Mutations at a nanobody's interface with a Cytophagales carrier domain-containing protein

The target is a carrier domain-containing protein from Cytophagales: MITHKTNSLRQNIAQLIQQQKGIRTSRILTQSFEQLGFDLVDLIDIILAVEHKFEVTIPDEVPLNSVDDFVSFIKGEGAAAPLAVH

The starting binder is this nanobody, numbered sequentially along its chain: QVQLQESGGGLEQPGGSLRLSCATSGVSFYALRVGWYRQAPGKQRELVATFNYDGRIKYADFVEGRFTISRDNAKNTVYLQMNGLRPEDTAVYYCHARGLSSETFRLVSYWGQGTQVTVSS

Here is the predicted structure of the unmutated complex.
């Protein structure tokens, strides 16, 4: 069970986006990036900030339409236990 | 369609210098990161240097201050100045660009065809 860890991750990403774009976290947590009016430059800024803070590289073709898409990616990467490393 | 064209490779002596260029073209692409990778025969492709949209630069540890990445935004060109060349720097050097497609709003990557760098005593 990682519900508490997921909620903290979601809040951290929302706060990071607020720091980048100046939009309140309550809006970021409830609206898509399209609804927030983000353009491609806004998304690039957010992607770079997330990759830097969480030390990840977001792969090609991952949907990134909302905070929850970032959460799903980072949580899925952290939960990728089936890859057997011997 | 994004196109990447490398140039500037060649044969050098140890301690010599080369300057690689990567010209980018295309109108449906917003670059997040542009950089250089290399692949020696029988080895995996490895990062050499990257230049992020926000100005951050990263070098692989083996660069040891010998290479400098830079860009000229007016020419849509990224450079790799390679000084102090060593035989172990022999590889095909690839330009890599990663960014958002303006058509899909998703991350995509493009690779150049590569330019050969050979360092021999």
């Amino acid at each position: 069970m990682i519900t508490h860890k997921t909620n903290s991750l979601r809040q951290n990403i929302a706060q990071l986006i607020q720091q980048q774009k100046g939009i309140r976290t309550s809006r970021i947590l409830t609206q898509s990036f399209e609804q927030l009016g983000f353009d491609l430059v806004d998304l690039i800024d957010i992607i770079l900030a997330v990759e830097h803070k969480f030390e990840v590289t977001i792969p090609d073709e991952v949907p990134l339409n909302s905070v929850d898409d970032f959460v799903s990616f980072i949580k899925g990467e952290g939960a990728a236990a089936p890859l057997a490393v011997h | 369609q994004v196109q990447l064209q490398e140039s500037g490779g060649g044969l050098e002596q140890p301690g010599g210098s080369l300057r690689l260029s990567c010209a980018t073209s295309g109108v449906s692409f917003y670059a997040l990161r542009v950089g250089w990778y290399r692949q020696a025969p029988g080895k995996q492709r490895e990062l050499v240097a990257t230049f992020n949209y926000d100005g951050r630069i990263k070098y692989a540890d083996f660069v040891e201050g010998r290479f400098t990445i830079s860009r000229d935004n007016a020419k849509n060109t990224v450079y790799l100045q390679m000084n102090g060349l060593r035989p172990e720097d022999t590889a095909v050097y690839y330009c890599h660009a990663r960014g958002l497609s303006s058509e899909t709003f998703r991350l995509v990557s493009y690779w150049g065809q590569g330019t050969q760098v050979t360092v021999s005593s």

All the structures and effects on binding that follow are computed, not measured.

1. We begin with Leu107Phe and Ser109Ala in the binder's CDR3 loop, a pair predicted to weaken binding greatly. In the starting design, Leu107 lies against the target's Ile47 and Ile58 and makes a backbone hydrogen bond with its Glu61, while Ser109 hydrogen-bonds to target Asp60. The variant has no reliable bound position. The larger ring, the missing hydroxyl or both could be responsible. The starting design remains the parent, the best design so far, on which the next trial builds.

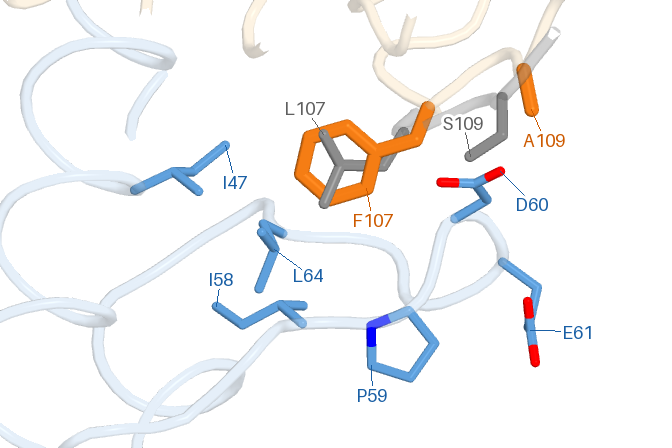
Leu107Phe and Ser109Ala, with old side chains in gray, new ones in orange and target residues, including Ile47, Ile58 and Asp60, in blue. These views use one predicted model apiece and draw its polar contacts as dashes; the text counts only contacts that most of the models share.

2. With Leu32His in CDR1, predicted binding is much weaker. The leucine touches Ile47 and Leu48 on a target helix, whereas the histidine variant cannot be placed with confidence. A polar ring is probably a poor match for those two hydrocarbon side chains, so we keep leucine.

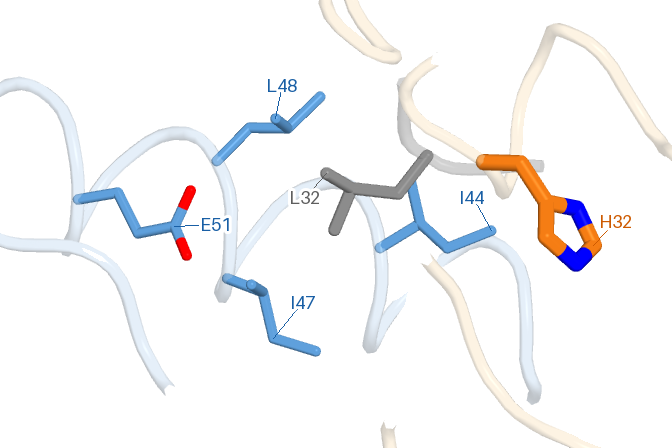
Leu32His overlaid on the parent's pose, beside target Ile44, Ile47 and Leu48.

3. Next come Tyr30Asn and Val34Met, both in CDR1, and the modelled interface improves. Binder position 30 trades contact with target Leu40 for Ile44, while position 34 has no consistent target contact before or after. Elsewhere, binder Arg56 gains a hydrogen bond to target His52, and binder Tyr53 and Arg98 let go of target Leu48 and Pro59, respectively. These mixed changes single out neither mutation as the cause. Both enter the new parent.

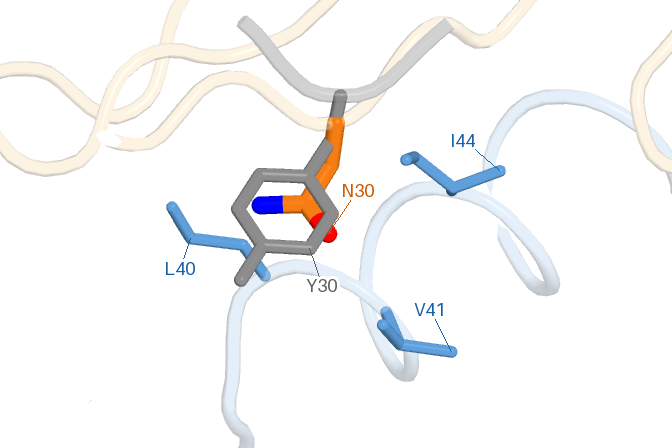
Tyr30Asn with target Leu40, Val41 and Ile44.

4. Ala31Arg, also in CDR1, is computed to be highly unfavorable. The alanine only grazes target Ile44, yet with arginine no dependable complex emerges. Since there is little contact to lose, the trouble may lie in bringing a charged group to the edge of a hydrophobic surface. The parent stays.

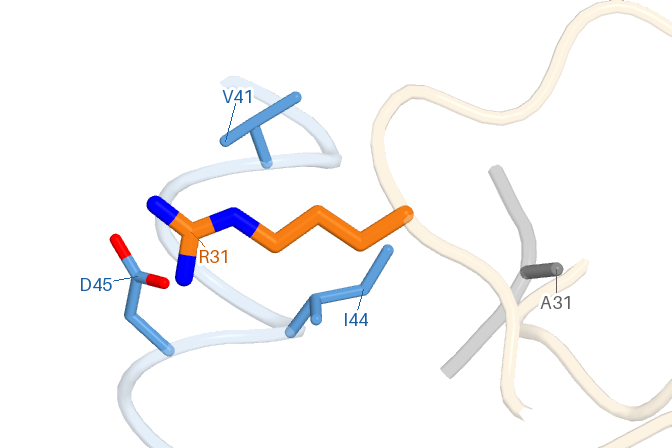
Ala31Arg superimposed on the parent's pose, near target Val41, Ile44 and Asp45.

5. Back at binder position 32, Leu32Trp comes out far behind in the prediction. The parent's leucine nestles among target Ile44, Ile47 and Leu48, while the tryptophan's contacts are uncertain. Taken with the histidine result, this suggests that shape matters as well as hydrophobicity, and that a branched aliphatic side chain fits better than a ring.

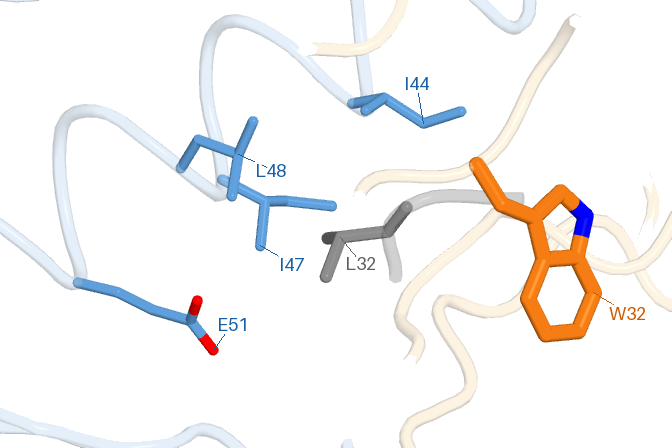
Leu32Trp with target Ile44, Ile47, Leu48 and Glu51.

6. When Phe105Pro and Ser109Phe go into CDR3 together, the modelled interface deteriorates sharply. Binder Phe105 normally contacts target Leu40, Leu43 and Asn65, and pairs its backbone with that of Leu64. Proline has neither an aromatic ring nor a backbone NH, and phenylalanine at 109 has no hydroxyl to offer target Asp60. Either loss could explain why the variant finds no convincing placement, and neither mutation is kept.

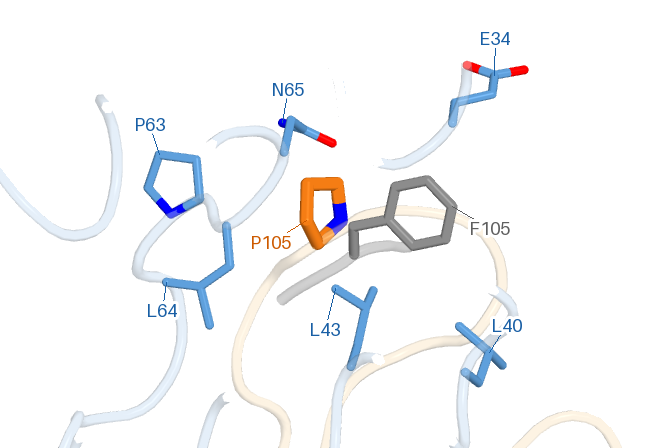
Phe105Pro laid onto the parent's pose, with target Leu40, Leu43, Leu64 and Asn65.

7. Ala31Met in CDR1 is predicted to strengthen binding. Like alanine, methionine merely brushes target Ile44, so its own contacts do not explain the gain. Over in CDR3, Ser102 takes over from Phe105 in touching target Leu40, and Arg106 picks up target Val62. A long side chain appears acceptable at 31, which points to charge more than length as arginine's problem. Met31 is carried forward.

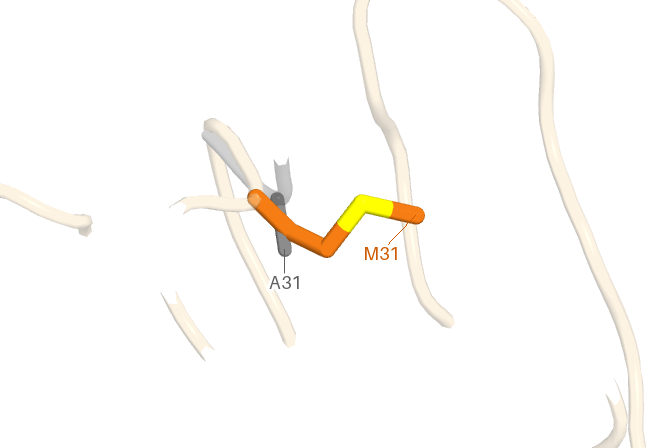
Ala31Met, with no target residue near enough to be drawn.

8. Turning to CDR2, Tyr53Glu makes predicted binding far weaker. The tyrosine rests on target Val41 and Ile44, and the glutamate variant gives no trustworthy arrangement to compare. It plausibly suffers twice, by giving up aromatic packing and by bringing a negative charge near target Asp45. We keep the tyrosine.

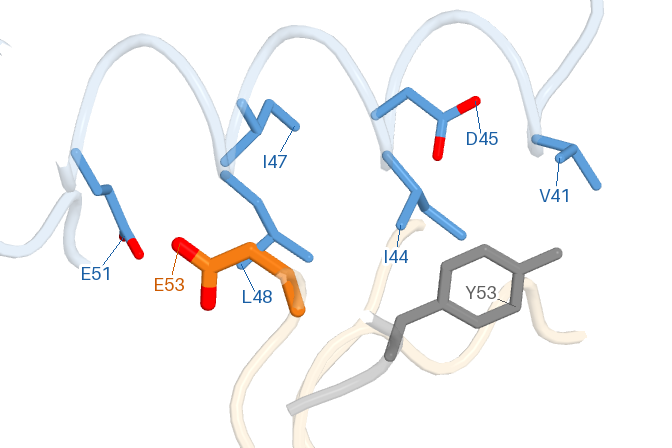
Tyr53Glu overlaid on the parent's pose, near target Val41, Ile44 and Asp45.

9. Tyr53Arg combined with Phe105Tyr comes out behind in the prediction. Binder Arg53 forms a salt bridge with target Asp45 in place of the packing on Val41 and Ile44. Binder Tyr105 touches target Leu40 and Leu43 but lacks the parent's Asn65 contact and Leu64 backbone bond. Binder Arg98 regains a hydrogen bond to target Pro59, while Leu100 and Arg106 lose target Ile47 and Val62, respectively. The new polar bonds seemingly do not repay these losses, and the parent is unchanged.

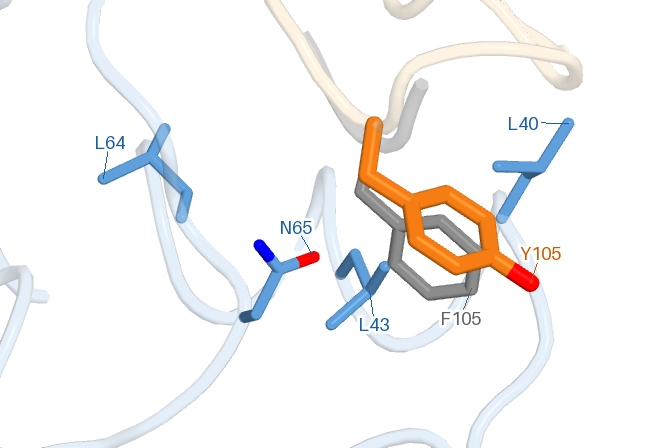
Phe105Tyr with target Leu40, Leu43, Leu64 and Asn65.

10. The pair Leu32Gly and Asp54Gln is computed to be strongly unfavorable. Glycine removes the binder side chain that meets target Ile44, Ile47 and Leu48, and glutamine lengthens a CDR2 residue that leans on the same Leu48. How this variant would sit is unresolved. A gap at 32 is a reasonable suspect, but we cannot separate the two effects.

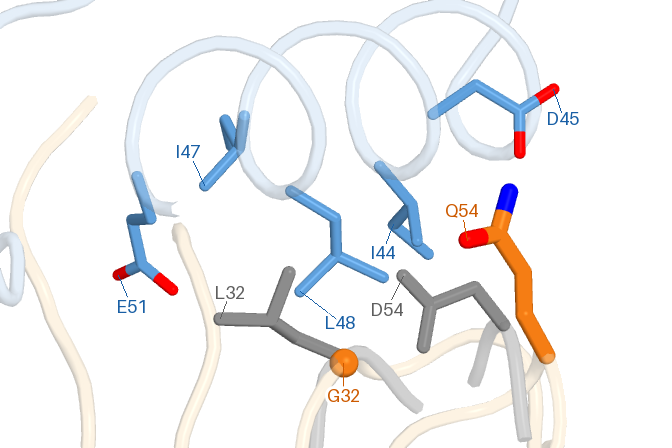
Leu32Gly and Asp54Gln placed on the parent's pose, with target Ile44, Ile47 and Leu48.

11. Leu100Pro, in CDR3, is predicted to weaken binding severely. The parent's leucine reaches three hydrophobic residues of the target helix: Leu40, Leu43 and Ile47. With proline, no clear binding mode appears. Its short ring probably cannot cover that surface, and its constrained backbone may also bend the loop.

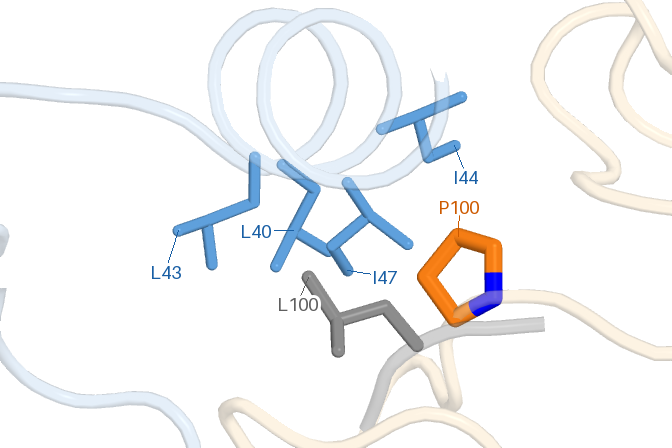
Leu100Pro superimposed on the parent's pose, with target Leu40, Leu43, Ile44 and Ile47.

12. With Arg56Ser in CDR2 and Leu107His in CDR3, the modelled interface deteriorates greatly. In the parent, Arg56 both touches and hydrogen-bonds to target His52, and Leu107 sits against target Ile58. The new contacts cannot be assigned reliably. Serine may be too short and histidine too polar, though this trial isolates neither.

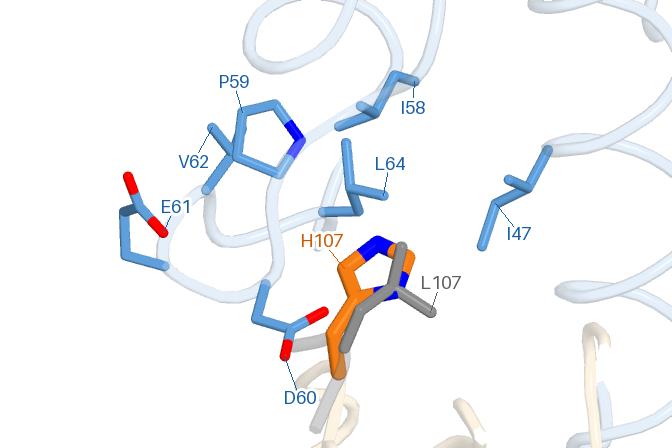
Leu107His among target residues including Ile47, Ile58, Glu61 and Leu64.

13. Asp54Tyr together with Ser109Thr falls far behind the parent in the prediction. Binder Tyr54 keeps the contact with target Leu48 and adds a hydrogen bond to Asp45, and binder Thr109 preserves the hydrogen bonding to target Asp60. The only visible loss is the packing of binder Arg56 against target His52, which hardly accounts for so large a drop. An added hydrogen bond, we see, is no guarantee of a better design.

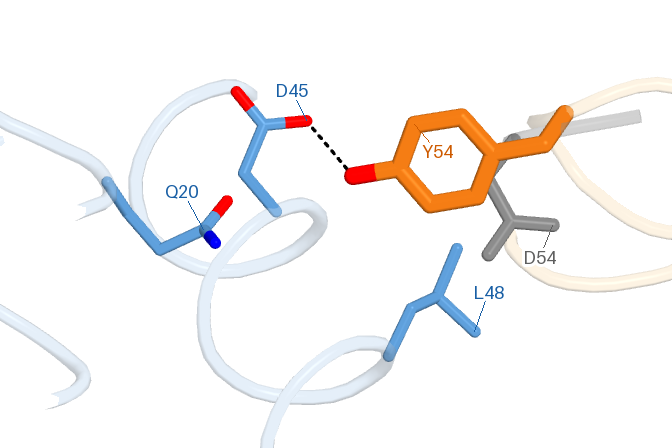
Asp54Tyr with target Gln20, Asp45 and Leu48.

14. For Leu107Asp on its own, predicted binding is much weaker. The leucine offers a nonpolar surface to target Ile58 while its backbone bonds to Glu61, and the aspartate variant settles into no well-defined position. Burying a carboxylate there is likely to be costly, especially near the target's acidic Asp60 and Glu61.

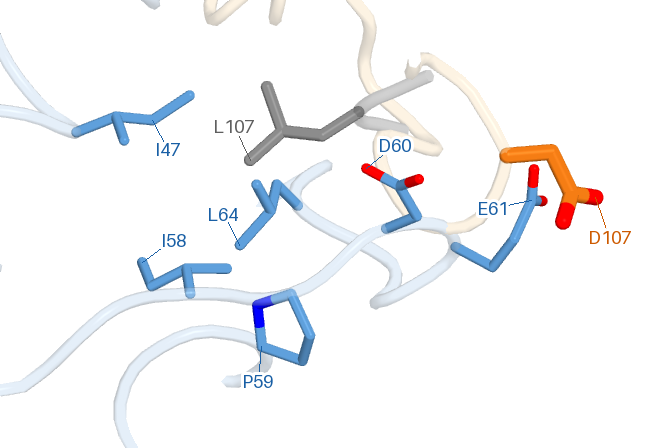
Leu107Asp laid onto the parent's pose, with target Ile58, Asp60 and Glu61.

15. Asp54Glu in CDR2 is computed to be very unfavorable. The aspartate lies against target Leu48, and one extra methylene, with the same charge, leaves the binder's placement in doubt. Glutamine, tyrosine and glutamate are all larger than aspartate, so this position may need a short side chain, although only glutamate is tested alone. Asp54 stays.

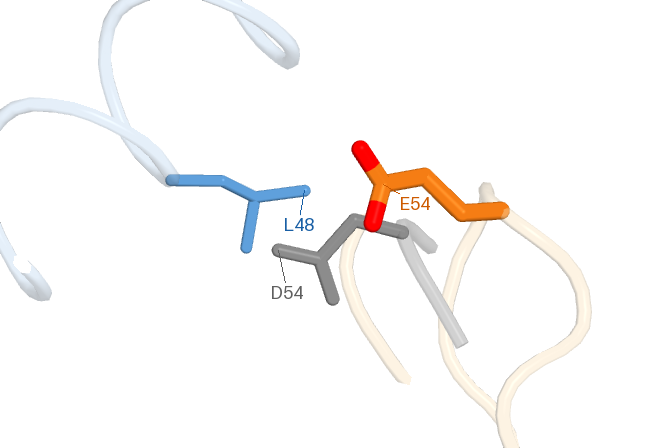
Asp54Glu beside target Leu48.

16. Gly99Ser and Phe105Tyr, both in CDR3, come out ahead in the prediction. Binder position 99 makes no lasting target contact in either form. Tyr105 retains the phenylalanine's contacts with target Leu43 and Asn65 and its backbone bond to Leu64, and now also reaches Glu34. Binder Leu107 gains contact with target Leu64. The broader packing may explain the gain, but serine could also be shaping the loop, and Tyr105 sits differently in trial 9, so neither earns sole credit. Both are kept.

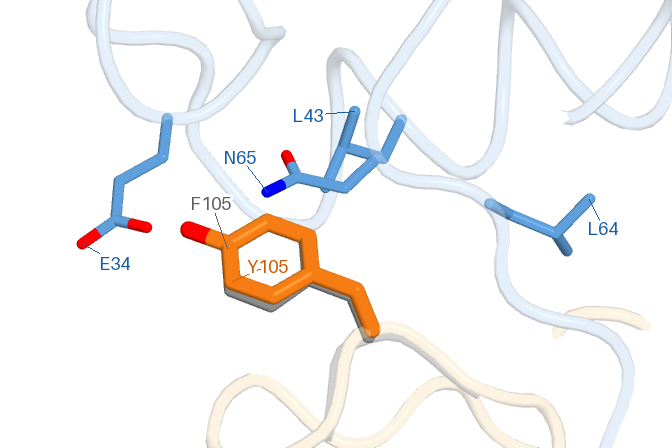
Phe105Tyr with target Glu34, Leu43, Leu64 and Asn65.

The best design overall carries Tyr30Asn, Ala31Met, Val34Met, Gly99Ser and Phe105Tyr. Its interface is modelled with confidence, and its predicted binding is far stronger than that of the starting nanobody.

Here is its sequence: QVQLQESGGGLEQPGGSLRLSCATSGVSFNMLRMGWYRQAPGKQRELVATFNYDGRIKYADFVEGRFTISRDNAKNTVYLQMNGLRPEDTAVYYCHARSLSSETYRLVSYWGQGTQVTVSS

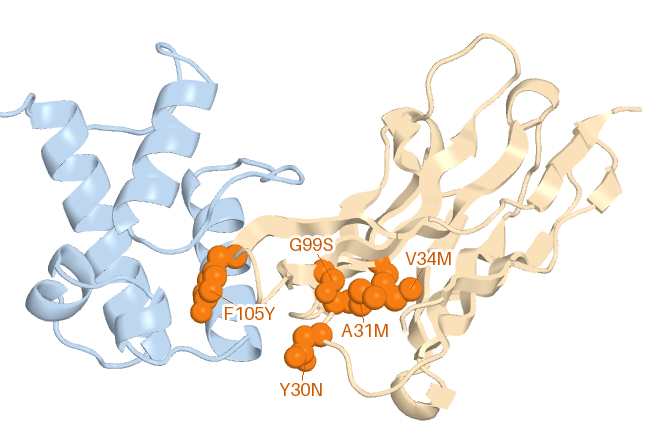
The whole final complex, with the target in pale blue, the binder in pale orange and side chains that differ from the start as orange spheres.

So what does this target want from a binder? The predictions favor well-fitted hydrophobic cover for its helical face from Leu40 to Leu48, supplied by leucines at binder positions 32 and 100 and a tyrosine at 53. Along the target's loop, they favor leucine at binder position 107 and an aromatic ring at 105, with backbones free to bond to target Glu61 and Leu64, respectively.

Polar contacts surround this core. Binder Arg33 and Arg98 form salt bridges with target Glu51 and Asp60, and binder Arg106 bonds to the backbone of target Glu61, although no trial varies these three. Binder Arg56 and Ser109 hydrogen-bond to target His52 and Asp60 and look worth keeping, with the caveat that they change only in paired mutations.

The predicted gains come from changes around the edges that leave the core in place: an uncharged methionine at 31, Asn30 with Met34, and Ser99 with Tyr105. The predictions disfavor rings at 32, charge at 31, 53 or 107, anything larger than aspartate at 54, and proline where CDR3 meets the target.